Designing a minibinder against a Transthyretin-related domain

The target is a Transthyretin-related family domain from Caenorhabditis elegans: MHFFLRLVFLIYGLQALTKFRFTGEFKCKHKFLRSHVVVYEDDEVFDNVISKHHYVFHTNAPHMYLVEAEDTNDGLPKFLDSYFELYMIIVHDCTDNGKYKLLTVDLGSYYIKDGQYDETRNIDLNNAGEWTNEVIGTKAMVMSKIFIFNV

The starting design is a helical minibinder of 69 residues: DDEEVLSDPARQIELLELMHRIADLHDRAKGDPRFRDASSRFYDALDEARNILAASAEIEEVLAEYEAQ

A model of the two together, with the target as the first chain:
């Protein structure tokens, strides 16, 4: 019993829950904007969704956004990999014809820690990204749990 | 006015933050055997908050389309 309790504490102490809060403005020349944001962890094998809630938003200018994400020790026991590499996918209609584009934004690398990063990023959406036929509020690139509100 | 509040960046962030807190509660209630009562109430609160956030944009679109007829 005493040995197993110590082992459990050591294993738990090696794991970290890293949280992220990304906020800012989507710069868009249009008065109305629809957007859907997902945050991914870039992994050597398969990218994972780490954002918690995936709402489709309709906004008036100013177009504010907030996305929360979290991940644990990515790829344990990968003691040689001490950071997350993150990116954000934004599907939006800030375009000249109102059709959707998919924009990928590199969020950079974050040291694995038991705590939270608060990041402010203003992102220019005007005609940004590549044309997509995806229905807003869905993901085609990663198989994961996604909770989508249709607007 | 409600439209002026919704166009305020600080108020939009506060509403988005509220939506995330309600979503967290909904997710916890969903994993609970008693989820029907609590989960349904949190989902209704999420839906109401989403409608408030969207209402001014959609109202302006409807009015613009009506005036264009």

The site consists mostly of strands and loops. Its core is the target's stretch from Lys52 to Glu68, which offers aromatic rings (Tyr55, Phe57), other nonpolar side chains (Met64, Leu66) and a turn around Asn60. Arg21, Thr23 and the helical Phe149 complete it.

Nothing here is measured: the structures are computed, and every effect on binding reflects how a structure prediction model judges the interface. Each candidate is made from the running best and compared with it. The starting design holds that role first, although it cannot be placed on the target with confidence.

Candidate 1. Q12Y puts an aromatic ring in the binder's second helix, replacing a glutamine whose contacts are unknown. Predicted affinity is lower. Tyr12 has no reliable placement either, so the contacts offer no explanation.

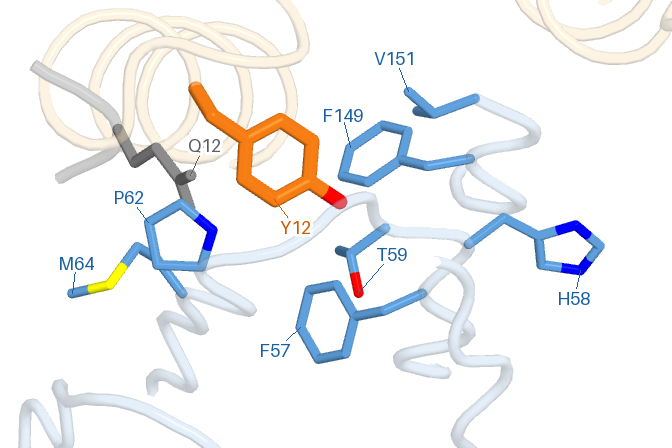
Q12Y with target residues including Thr59, Pro62 and Met64; the old side chain is gray, the new one orange and the target's residues blue. Each close-up shows one of several predicted models, with close polar atoms joined by dashes; some don't hold up in repeat predictions, and the text doesn't count them.

Candidate 2. S7I changes the first helix, while Q12N and K30G change the second; none of the old residues has a known partner. The result is a predicted loss, and the pose remains uncertain. Glycine tends to destabilize helices and asparagine is a weak helix former, but no single edit can be blamed.

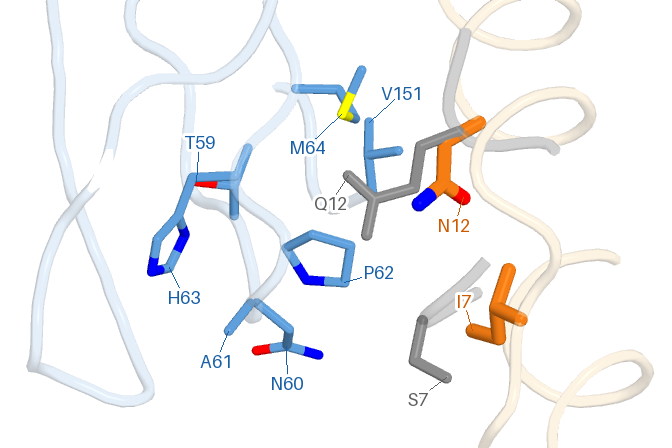
Q12N and S7I with the target's Thr59 to Met64 and Val151.

Candidate 3. R21Q and D24T neutralize two charges on the binder's second helix, where contacts are still undefined. Together they lower predicted affinity. No dependable pose emerges to show whether either charge matters.

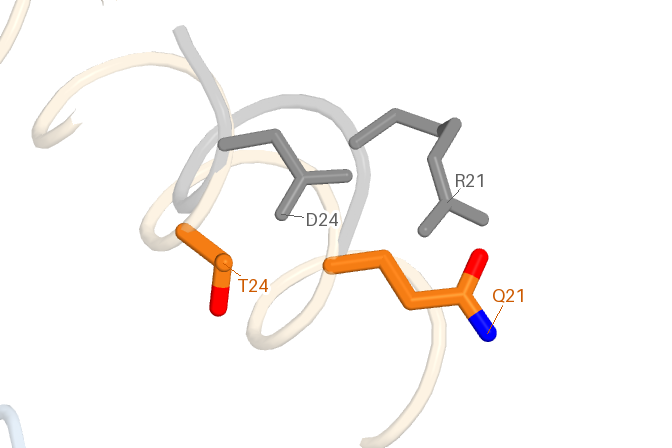
D24T and R21Q, with the old binder laid onto the new pose and no target residue near enough to draw.

Candidate 4. P9E replaces a proline near the start of the second helix, and L16F enlarges a leucine farther along it. Neither old residue has an established contact. This pair gives a predicted loss. With the complex still unresolved, the effects of added charge and added bulk cannot be separated.

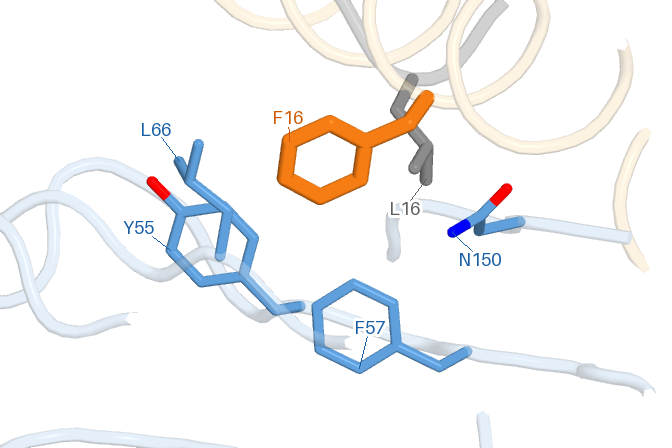
L16F with the target's Tyr55, Phe57, Leu66 and Asn150, the old binder laid onto the new pose.

Candidate 5. L16Y and H26R bring a polar aromatic ring and a positive charge to the second helix, again at positions without known partners. Predicted affinity falls. The binder still has no trustworthy placement, which leaves the cause open.

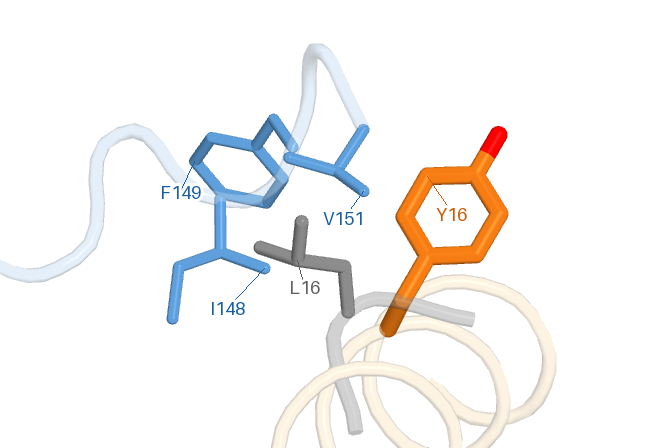
L16Y with the target's Ile148, Phe149 and Val151, the old binder laid onto the new pose.

Candidate 6. L16A trims the same leucine, its contacts still unknown, to a methyl group. Predicted affinity is lower, and no firm pose appears. Because alanine suits helices well, this lone edit suggests that the leucine side chain itself contributes, perhaps through nonpolar packing.

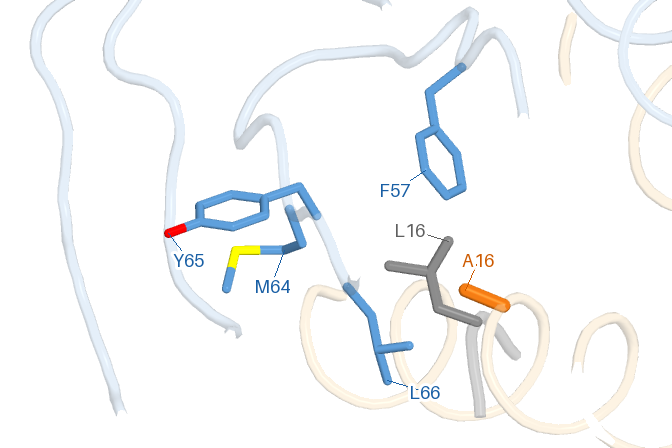
L16A with the target's Phe57, Met64, Tyr65 and Leu66.

Candidate 7. S56T adds a methyl group in the binder's fourth helix, at a serine with no assigned contact. Predicted affinity is essentially unchanged, and the starting design remains the running best. Thr56 makes no consistent contact with the target, which may be why the edit matters so little.

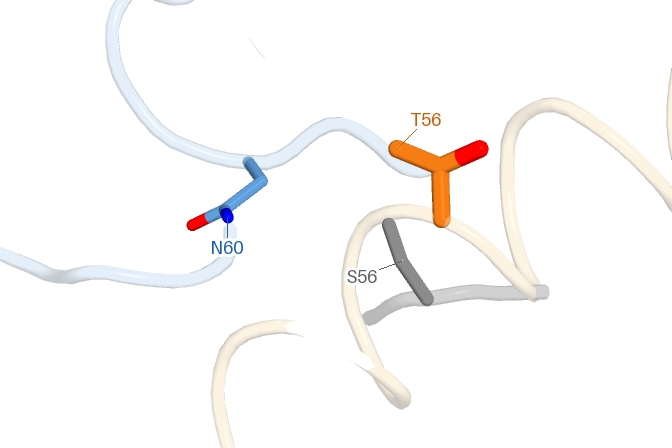
S56T with the target's Asn60.

Candidate 8. L16V shortens the leucine to a beta-branched side chain, and D24Y exchanges an acid for a ring; both old residues still lack defined contacts. A predicted loss follows, with the pose unsettled. Valine's shorter reach and weaker helix preference could contribute, though Tyr24 may equally be responsible.

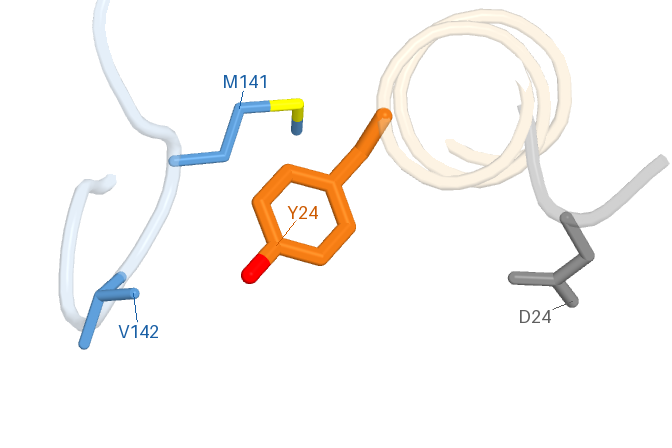
D24Y with the target's Met141 and Val142, the old binder laid onto the new pose.

Candidate 9. H26Q alters the second helix and A49S adds a hydroxyl in a binder loop, neither at a known contact. Predicted affinity is higher, and both edits enter the new running best. The binder now has a pose that can be interpreted, yet Gln26 has no stable partner and Ser49 only grazes the target's Asn150. These contacts do not account for the gain.

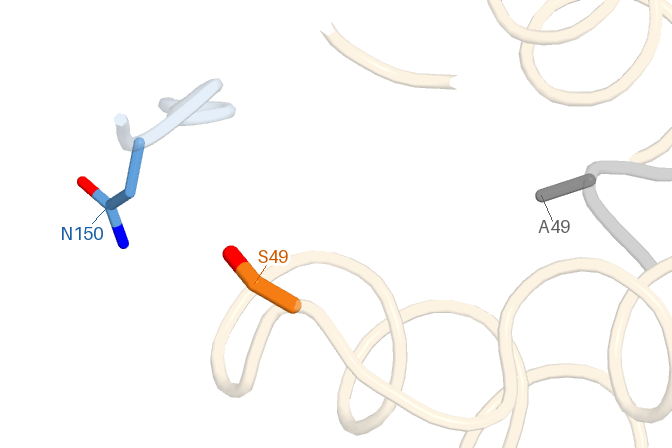
A49S with the target's Asn150, the old binder laid onto the new pose.

Candidate 10. Q12E turns an amide into an acid of nearly the same shape. In the running best, the binder's Gln12 lies against the target's Met64. The predicted loss is large, and the pose becomes unreliable. A charge is probably costly beside this nonpolar side chain, and glutamate also lacks glutamine's side-chain hydrogen-bond donor. Tyrosine lost here too, as did asparagine among other edits, so both shape and chemistry may matter.

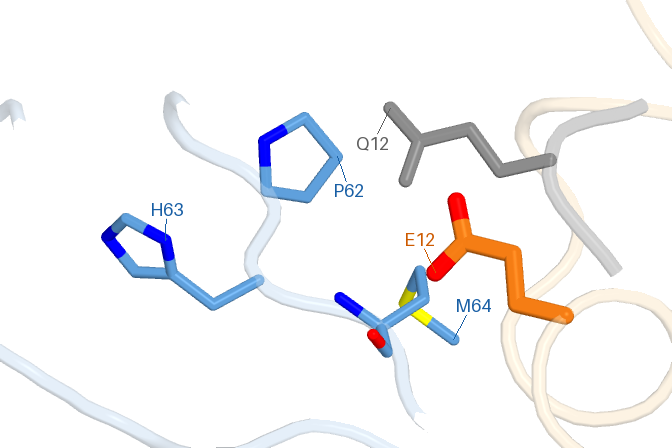
Q12E with the target's Pro62, His63 and Met64, the variant laid onto the earlier design's pose.

Candidate 11. E17L replaces a second-helix glutamate that rests against the target's Arg21 and Leu66 and forms a salt bridge with that arginine. Predicted affinity is much higher, making this the running best. Leu17 keeps the contact with Leu66 and gives up Arg21, and the pose shifts. The binder's Leu6 gains a backbone-to-backbone hydrogen bond with the target's Asn60, while Gln12 now packs against Thr59 and bonds to the Asn60 backbone. Meanwhile the binder's Leu16 and Met19 leave the target's Phe149. A likely reading is that Leu66 prefers a nonpolar neighbor, and that releasing the salt bridge lets the helix settle better. Exposed salt bridges often contribute little, since water competes for both charges.

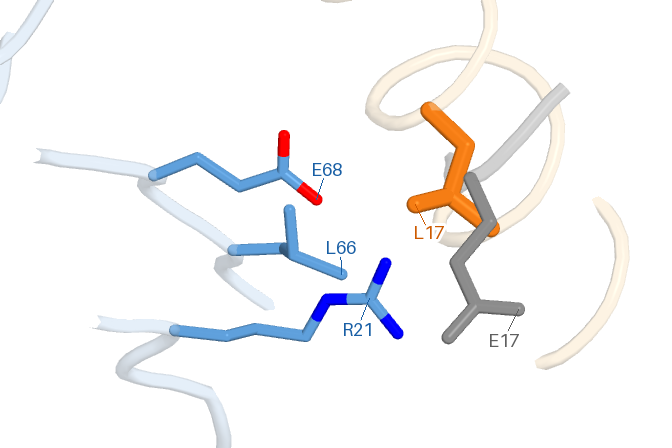
E17L with the target's Arg21, Leu66 and Glu68.

Candidate 12. E3D shortens a first-helix acid that brushes the target's Asn60. Q26H restores the original histidine, and R50K swaps basic residues in a loop; neither Gln26 nor Arg50 has a lasting target contact. The combination yields a predicted gain and is carried forward as the running best. His26 packs against the target's Phe149, and the binder's Ser7 gains a hydrogen bond to Asn60. Asp3 still only brushes Asn60, and Lys50 has no steady partner. The meeting of the two rings is a plausible source of the gain, but no candidate isolates it.

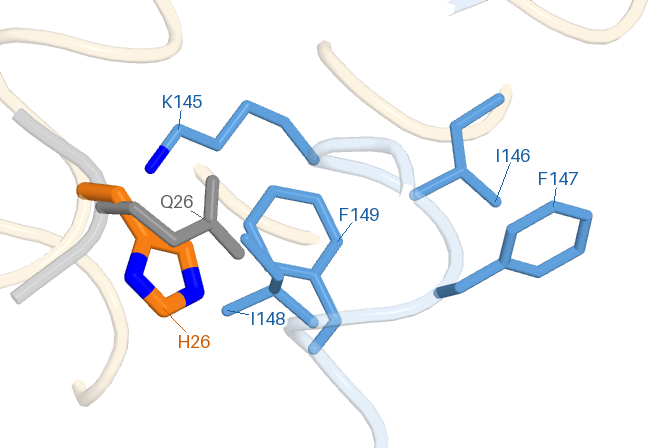
Q26H with the target's Lys145 to Phe149.

Candidate 13. L6F, I13Q and S49F change three of the binder's contact residues. Leu6 makes the backbone bond with the target's Asn60, Ile13 sits on Met64 and Leu66, and Ser49 by now hydrogen-bonds to His58. Predicted affinity drops sharply, and no credible pose remains. Gln13 would bring a polar group to a nonpolar patch, Phe49 cannot make serine's side-chain bond, and Phe6 might crowd the turn. Any of these could be responsible.

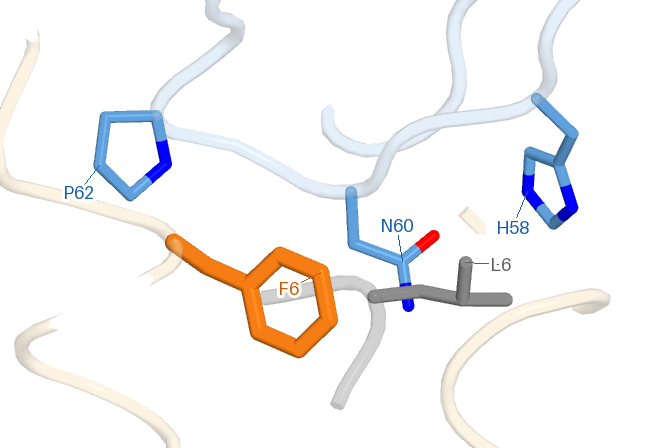
L6F with the target's His58, Asn60 and Pro62, the variant laid onto the earlier design's pose.

Candidate 14. M19F substitutes a rigid ring for a flexible second-helix methionine that nestles against the target's His53, Tyr55 and Phe57. The outcome is a large predicted loss. Phe19 keeps Tyr55 and Phe57 and trades His53 for Phe147, and the pose moves. The binder's Leu16, Leu17 and Ala23 gain packing on the target's Met64, Arg21 and Tyr55, respectively. However, Leu6 and Ser7 lose their bonds to Asn60, and Gln12 leaves Thr59. The ring seems to fit only by displacing the binder, and the new packing apparently cannot repay what is lost at the turn.

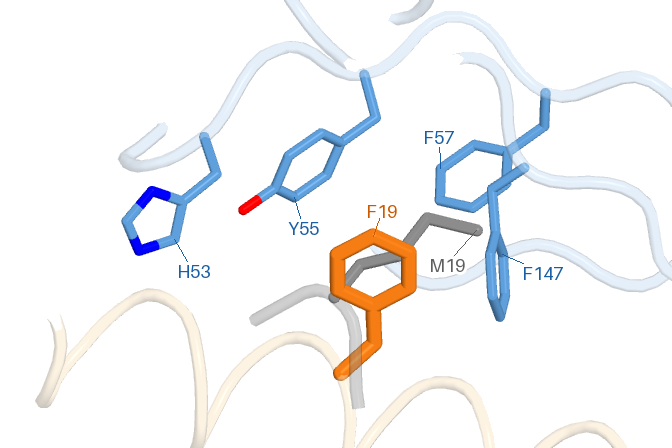
M19F with the target's His53, Tyr55, Phe57 and Phe147.

Candidate 15. L17F and D24N alter the second helix, and L46F the third. Leu17 touches the target's Leu66, and Leu46 its Tyr55. Asp24 forms a salt bridge with the target's Lys52 but also lies near the like-charged Glu68. Predicted affinity is far lower, and the placement becomes uncertain. Asn24 would ease the repulsion at the price of the salt bridge, while either ring could overfill a space suited to leucine. The three effects cannot be untangled.

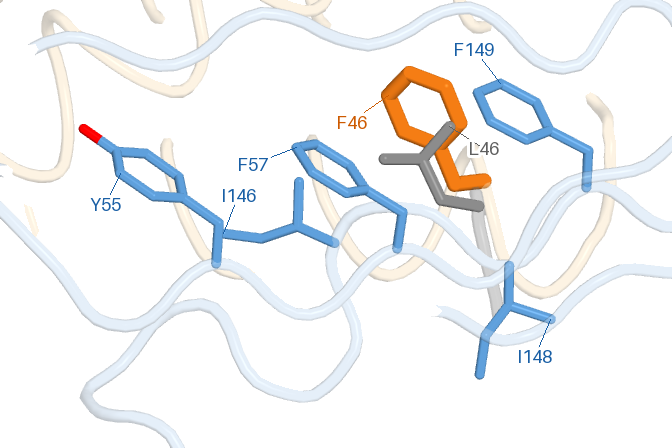
L46F with the target's Tyr55, Phe57, Ile146, Ile148 and Phe149.

Candidate 16. M19Q and A23F edit neighboring turns of the second helix. Met19 contacts the target's His53, Tyr55 and Phe57, and Ala23 sits against His53. A large predicted loss results. The binder adopts a different pose, with Gln19 bonding to the backbone of the target's His58 and Phe23 spread across His53, Tyr55, Val56 and Phe57. Losing methionine's nonpolar fit or forcing a ring into alanine's space could each drive this rearrangement. A side chain with more contacts need not make a better interface.

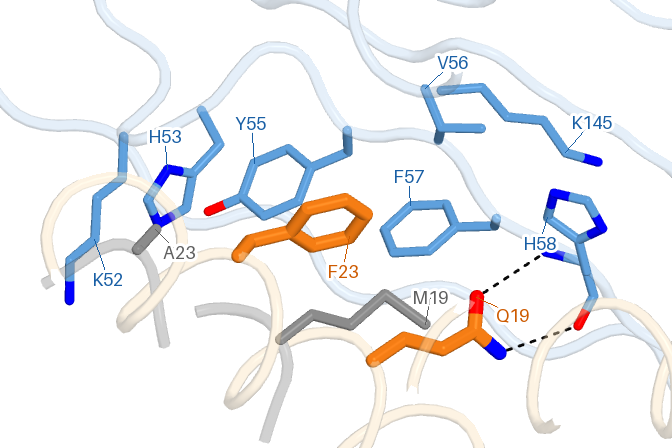
A23F and M19Q with target residues including His53, Tyr55, Val56, Phe57 and His58.

Candidate 17. L16K and A23D add charges to the second helix, and Y43M removes a ring from the third. Leu16 packs against the target's Phe57, Tyr65 and Leu66, Ala23 against His53, and Tyr43 against His53 and Tyr55, with a hydrogen bond to His53. Predicted affinity falls steeply, leaving no dependable pose. Burying lysine on a nonpolar patch is probably expensive, and every candidate that replaces Leu16 fares worse. Still, the added acid and the lost tyrosine may share the blame.

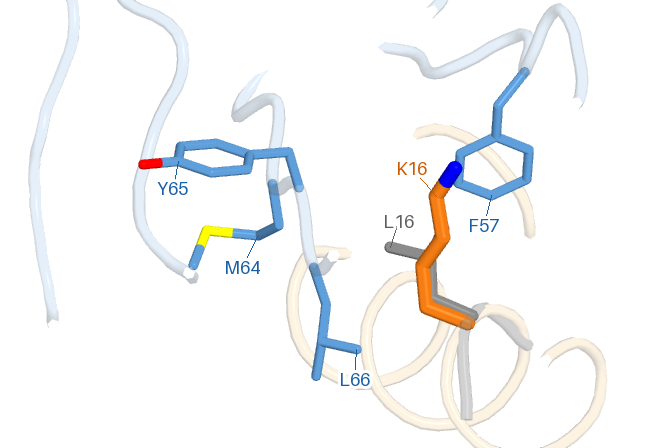
L16K with the target's Phe57, Met64, Tyr65 and Leu66, the variant laid onto the earlier design's pose.

The best design overall is candidate 12. It carries E3D, E17L, A49S and R50K, with position 26 back at histidine. Its predicted affinity is far higher than the starting design's, and its modelled interface is confident.

Its sequence is: DDDEVLSDPARQIELLLLMHRIADLHDRAKGDPRFRDASSRFYDALDESKNILAASAEIEEVLAEYEAQ

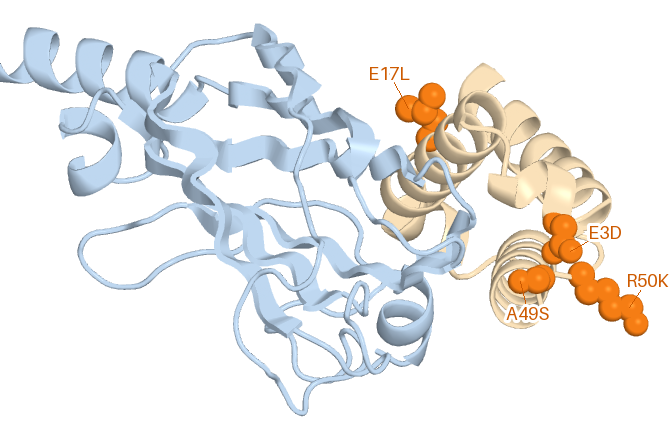
The whole final complex, with the target pale blue, the binder pale orange and side chains that differ from the start as orange spheres.

For this target, the predictions favor a binder whose second helix lays moderately sized nonpolar side chains across the strands. The binder's Ile13, Leu16 and Leu17 gather around the target's Leu66, while Leu15, Leu16 and Met19 cover Phe57, and Pro9 rests on Pro62 and Met64. Single edits support leucine over glutamate at position 17, leucine over alanine at 16, and flexible methionine over phenylalanine at 19.

They also favor hydrogen bonds at the target's Asn60 turn, made by the binder's Leu6 backbone, Ser7 and a neutral Gln12 that reaches the backbone of Asn60, Pro62 and Met64. Farther along, the binder's His20 packs from the target's Lys52 and His53 across to Glu68, a small Ala23 fits against His53, Asp24 pairs with Lys52, and His26 meets Phe149. On the third helix, Tyr43, Leu46 and Asp47 engage the target's Tyr55, and Ser49 in the adjoining loop bonds to His58. Most of these supporting roles rest on the modelled structure or on combined edits, so they are less certain.

The predictions disfavor an acid at binder position 12 or 17, and a ring at 12 or 19. More tentatively, they argue against polar or charged residues at 13, 16 and 19, bulk or charge at 23, and enlarging the interface leucines, above all if the extra packing pulls the binder away from the target's Asn60.